The target was an archaeal HEPN domain-containing protein, or possibly one domain of it: MEQARVWVDEAKETLEAGAYRSGLMAVYMGYFHAARAVLFRDGLREKSHICIELYLEDYVRRGRLEEEWTLLFHRLRSARHIDQYSFGAPPTEDEVEYAIGHAEVFINRIERLLRETEDERK

The starting binder was this nanobody, numbered sequentially along its chain: QVQLQESGGGLVQPGGSLRLSCTASESFRYTHIIGWYRQISGKERELVARIEIIFGPTDYSDSVKGRFTITRDNTKNTVYLQMNSLKRGDTAVYYCNAVLLTDEGVEYIWGQGTQVTVSS

The site was largely helical, with the target's L24, W69, L71, L72, L76, Y98 and H102 lying among charged residues such as E68, R75, E95 and E104. All structures and binding outcomes here came from computation, and none was measured. Each mutant was built on the current lead, initially the starting nanobody, and compared with it.

We begin with F55Y/V106Y. F55, in CDR2, rested against the target's L24, L76, A79 and E95, while V106, in CDR3, met its E66, E68 and W69. The mutant was predicted to bind much more weakly, and could not be placed reliably. Either tyrosine may have been too bulky or polar for its spot.

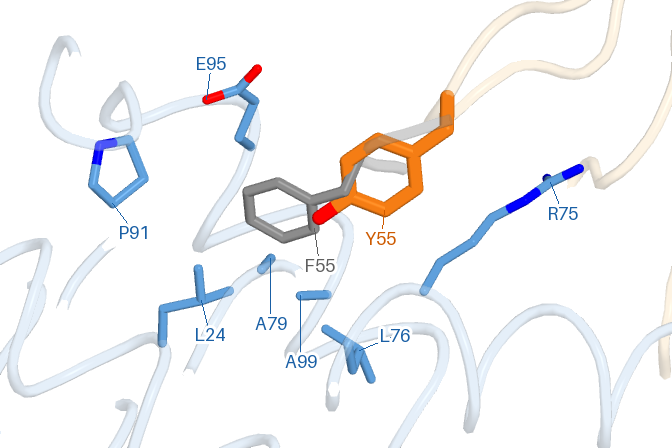
F55Y near the target's L24, L76, A79 and E95, with the old side chain gray, the new one orange and target residues blue. The close-ups each come from a single predicted structure, whose polar contacts are dashed; the text goes by what most predictions agree on, which may be fewer bonds.

In Y30H/I54E, CDR1's Y30 had made a backbone hydrogen bond to the target's H102, and CDR2's I54 had touched Y98 and H102. Predicted binding was far weaker, with no dependable arrangement. Burying a charge at position 54 could be costly, though its effect was not isolated.

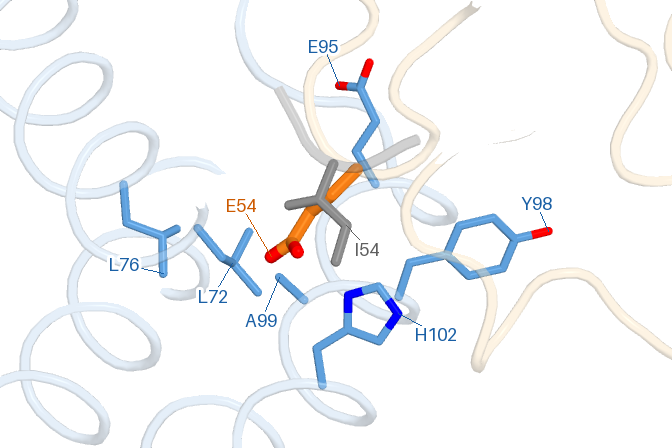
I54E with the target's L72, L76, Y98 and H102.

V106A shortened the valine lying against the target's E66, E68 and W69. It was predicted to bind more weakly. Alanine kept only E66, and the binder's D103 lost its hydrogen bond to the target's N108. Valine's extra carbons probably helped seat CDR3.

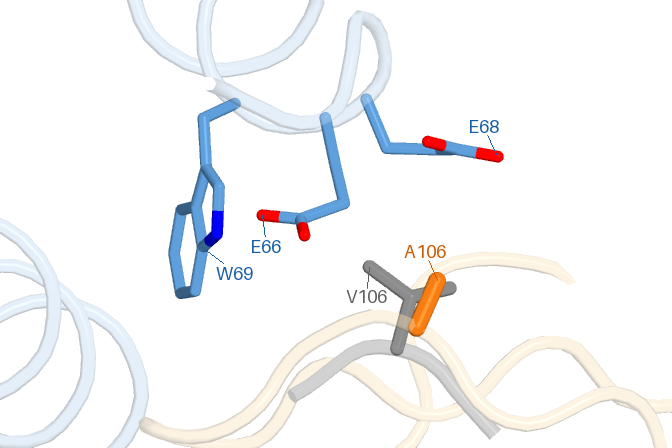
V106A with the target's E66, E68 and W69.

F55G/V99I removed the ring from the target's L24, L76 and A79 patch and enlarged a CDR3 residue that grazed E68. Much weaker binding was predicted, and the placement was uncertain. Glycine would leave that patch uncovered, but V99I might also have contributed.

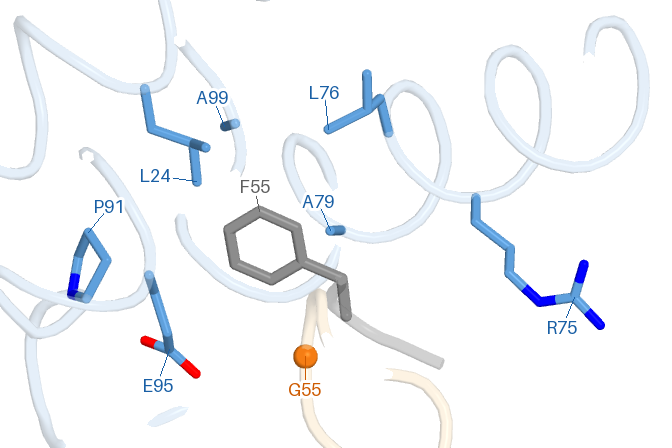
F55G with the target's L24, L76, A79 and E95.

F55S changed that same ring alone. This mutant was predicted to bind more weakly. Serine only brushed the target's R75 and E95, suggesting that a small polar group could not replace the hydrophobic contact.

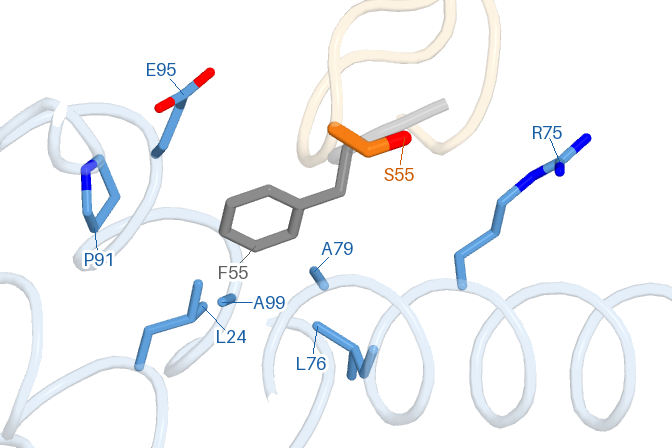
F55S with the target's L24, R75, L76, A79 and E95.

F28D/F55L altered both the ring on that patch and a CDR1 phenylalanine at the edge of the target's Y98. The prediction was weaker binding. D28 still skimmed Y98, and L55 retained L24, L76 and A79 but lost E95. Leucine may have filled the space less fully, although the aspartate could also have been responsible.

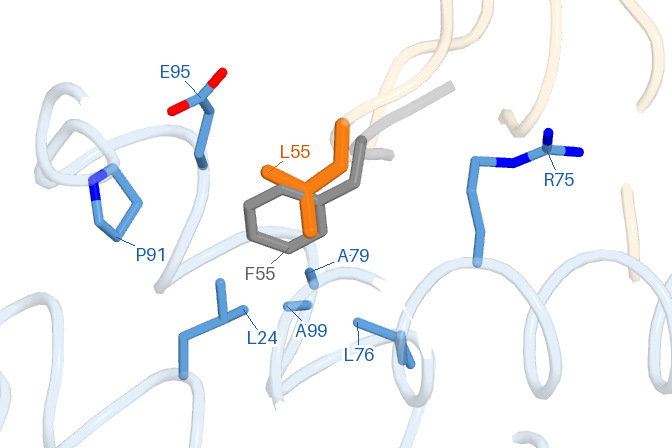
F55L with the target's L24, L76, A79 and E95.

P57H/T102M involved peripheral residues: CDR2's P57 grazed the target's R75, and CDR3's T102 its W69 and V105. The pair was predicted to bind more weakly. Both new side chains remained just as marginal, and the contacts offered no clear explanation.

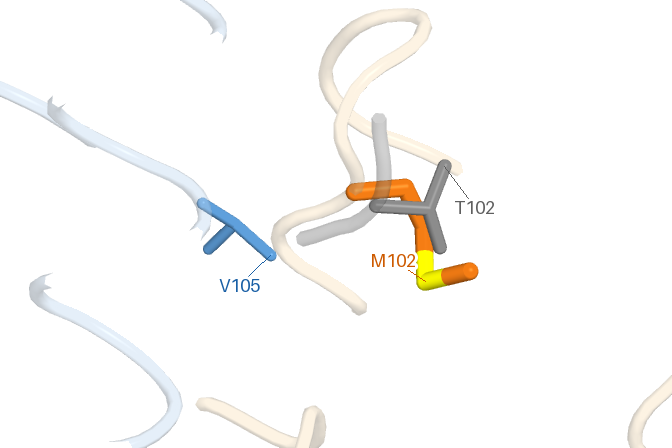
T102M beside the target's V105.

L101T replaced a CDR3 leucine nestled among the target's W69, L72 and H102. Binding was predicted to be far weaker, and no trustworthy complex emerged. Threonine, shorter and more polar, presumably could not fill this largely hydrophobic space.

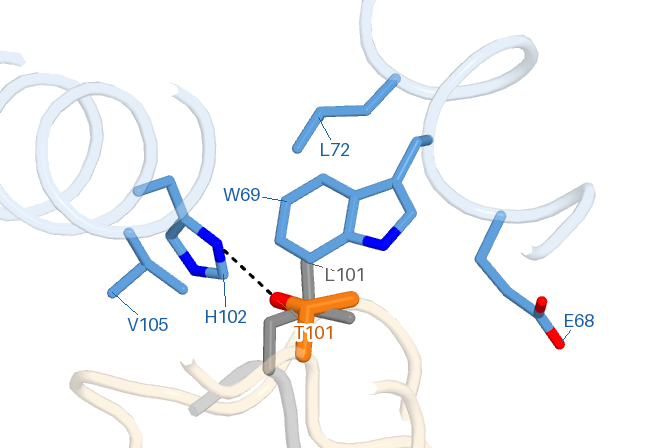
L101T with the target's W69, L72 and H102.

I33A trimmed a CDR1 residue in only glancing contact with the target's L71. It was predicted to bind more tightly and became the current lead. Alanine made no lasting target contact, but the binder's R29 gained a hydrogen bond to the target's E97 backbone and a salt bridge to its E104. The backbone bond to H102 passed from Y30 to T31, while the H32 contact with L72 and the D103 bond to N108 were lost. Removing bulk may have let CDR1 settle differently.

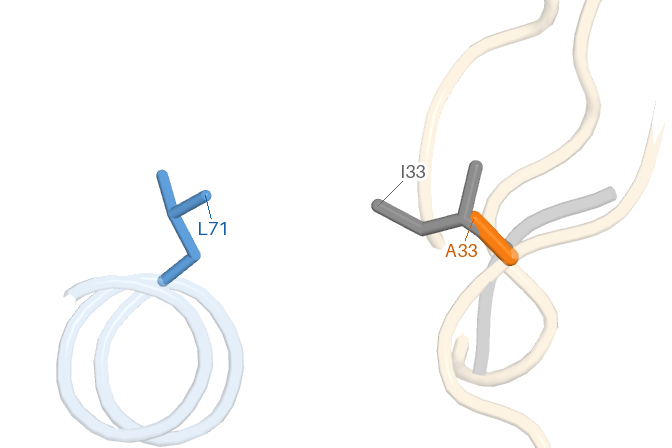
I33A beside the target's L71.

Next came E104A/G105S in CDR3. The binder's E104 formed a salt bridge with the target's R112, and G105 lightly met E66, W69 and R109. Here the prediction was weaker binding. Alanine still touched R112, and serine brushed only E66. Losing the charge pair or glycine's flexibility could explain it.

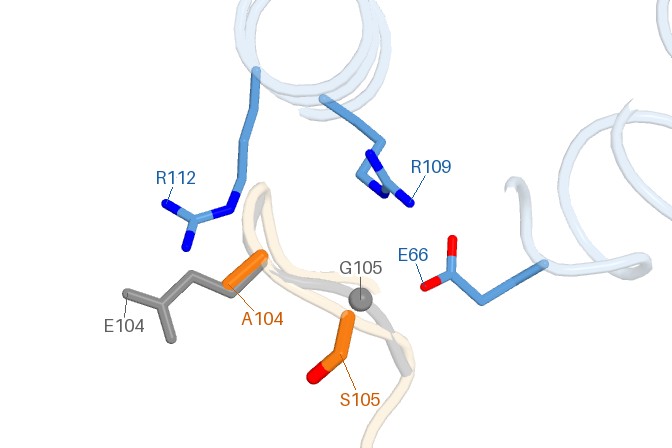
E104A/G105S with the target's E66, R109 and R112.

F28M exchanged a ring that by now lay against the target's Y98. It was predicted to bind much more weakly. Methionine hardly reached Y98, and the binder's R29 lost its bond to the E97 backbone. In this lead, the aromatic contact seemed to steady CDR1.

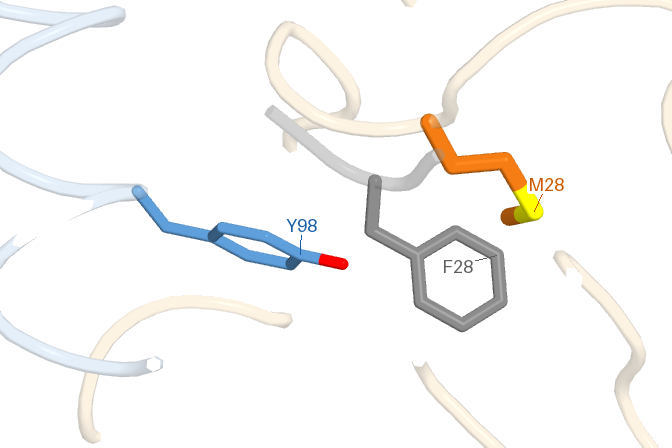
F28M beside the target's Y98.

In I54L/Y108D, the isoleucine had sat among the target's L72, L76, Y98, A99 and H102, and CDR3's Y108 had hydrogen-bonded to E68. Tighter binding was predicted, making this the current lead, with I33A retained. Leucine traded L76 for E95, while D108 had no persistent target contact. The binder's L101 gained contact with L72, and D103 regained its bond to N108. Leucine's branching may have fitted better, but neither substitution was tested alone.

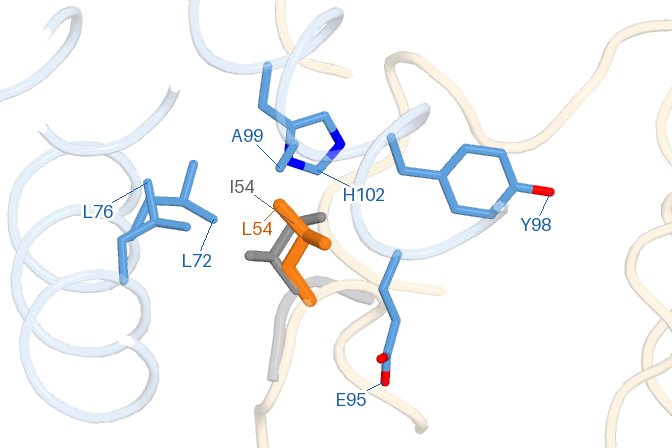
I54L with the target's L72, L76, E95, Y98, A99 and H102.

F55N returned to the ring covering the target's L24, L76, A79 and E95. Predicted binding became far weaker. Asparagine only skimmed R75 and E95, and the binder's F28 and R29 lost contacts too. As with serine, a polar group apparently suited this patch poorly.

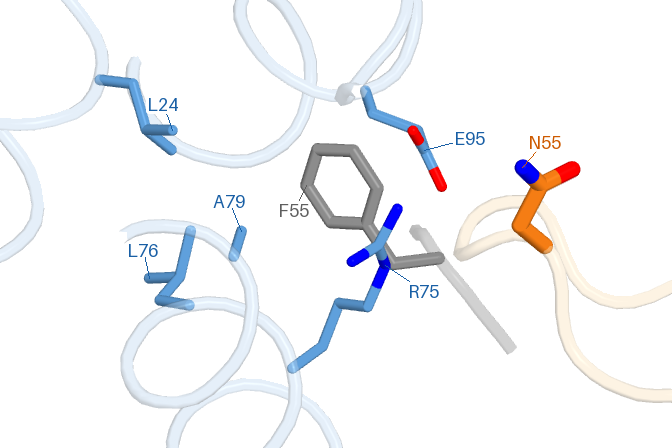
F55N with the target's L24, R75, L76, A79 and E95.

L54Y put a ring where leucine met the target's L72, E95, Y98, A99 and H102. The mutant was predicted to bind much more weakly. Tyrosine lay against D94, E95 and Y98, away from L72, A99 and H102, and CDR1 contacts were disturbed. It was probably too large for the recess.

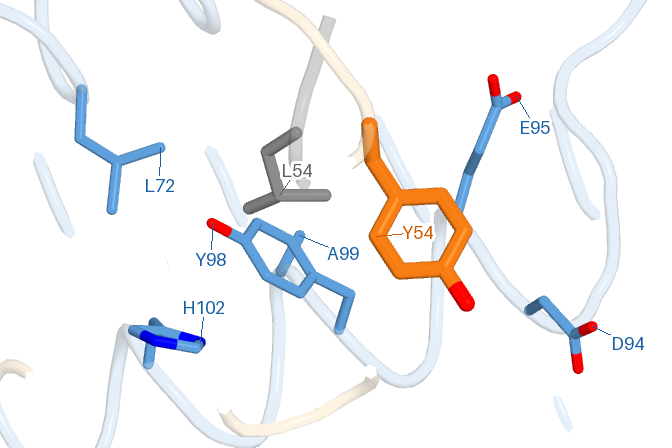
L54Y with the target's L72, D94, E95, Y98, A99 and H102.

T31I/H32F changed CDR1, where T31 bonded through its backbone to the target's H102 and H32 touched E68 and L72. This pair was predicted to bind more tightly and joined the earlier substitutions in the current lead. I31 preserved the backbone bond, F32 added L71, and CDR3 gained contacts with the target's E68, W69 and V105. Phenylalanine plausibly suited the leucines better than histidine, though I31 may have shared the credit.

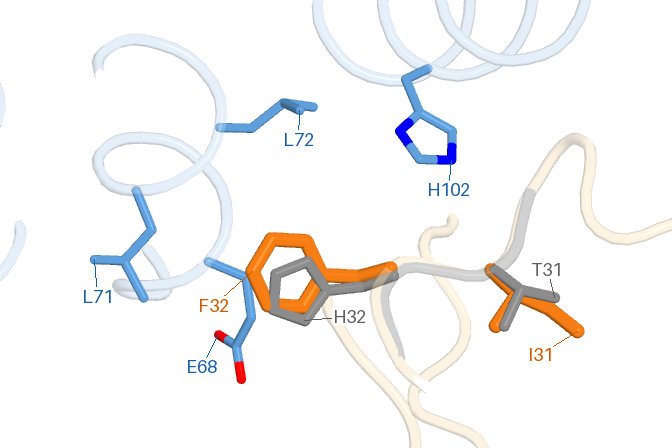
T31I/H32F with the target's E68, L71, L72 and H102.

P57I/V106A combined a change at the proline grazing the target's R75 with one at the valine against E66, E68 and W69. Weaker binding was predicted. I57 made fuller contact with R75, but A106 again kept only E66, and the binder's L54 and F55 shifted their contacts. The earlier V106A result suggested that alanine was at least partly responsible.

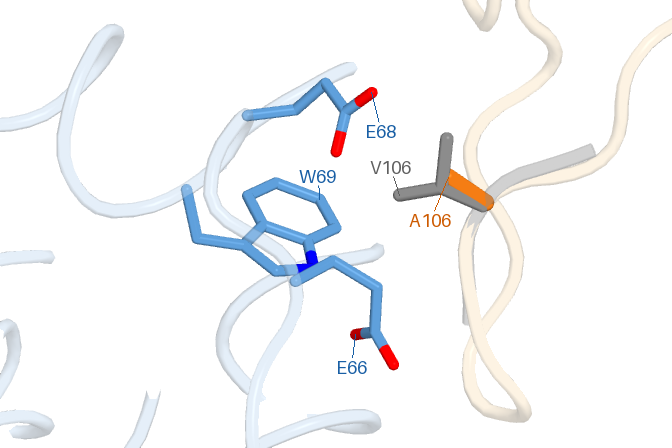
V106A with the target's E66, E68 and W69.

The best design therefore carried T31I/H32F/I33A/I54L/Y108D. It had a confidently modelled interface and was predicted to bind much more tightly than the start.

Its sequence was: QVQLQESGGGLVQPGGSLRLSCTASESFRYIFAIGWYRQISGKERELVARIEILFGPTDYSDSVKGRFTITRDNTKNTVYLQMNSLKRGDTAVYYCNAVLLTDEGVEDIWGQGTQVTVSS

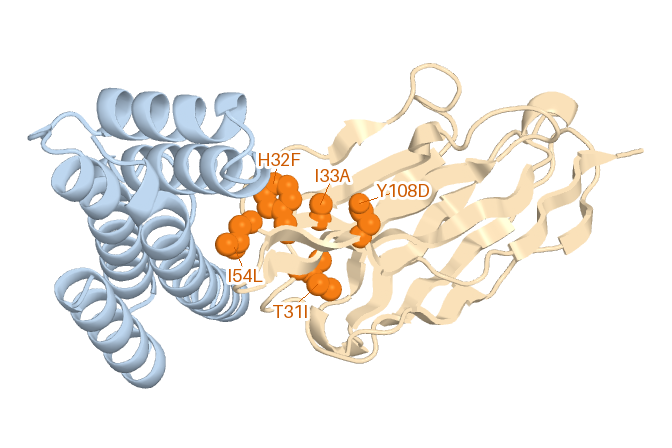
The final complex, with the target pale blue, the binder pale orange and side chains differing from the start as orange spheres.

For this target, the predictions favored a closely fitted hydrophobic core: the binder's F55 over the target's L24, L76 and A79, an aliphatic residue at 54 between L72 and Y98, and L101 against W69 and L72. They also favored an aromatic residue at 28 beside Y98, valine at 106 beside W69, a small residue at 33 and, as a pair, I31 and F32. Around that core, the best model had CDR1 backbone bonds to the target's H102, R29 paired with its E97 and E104, E52 with its R75, and D103 with its N108. The predictions argued against small polar residues at 55 or 101, tyrosine at 54, methionine at 28 and alanine at 106.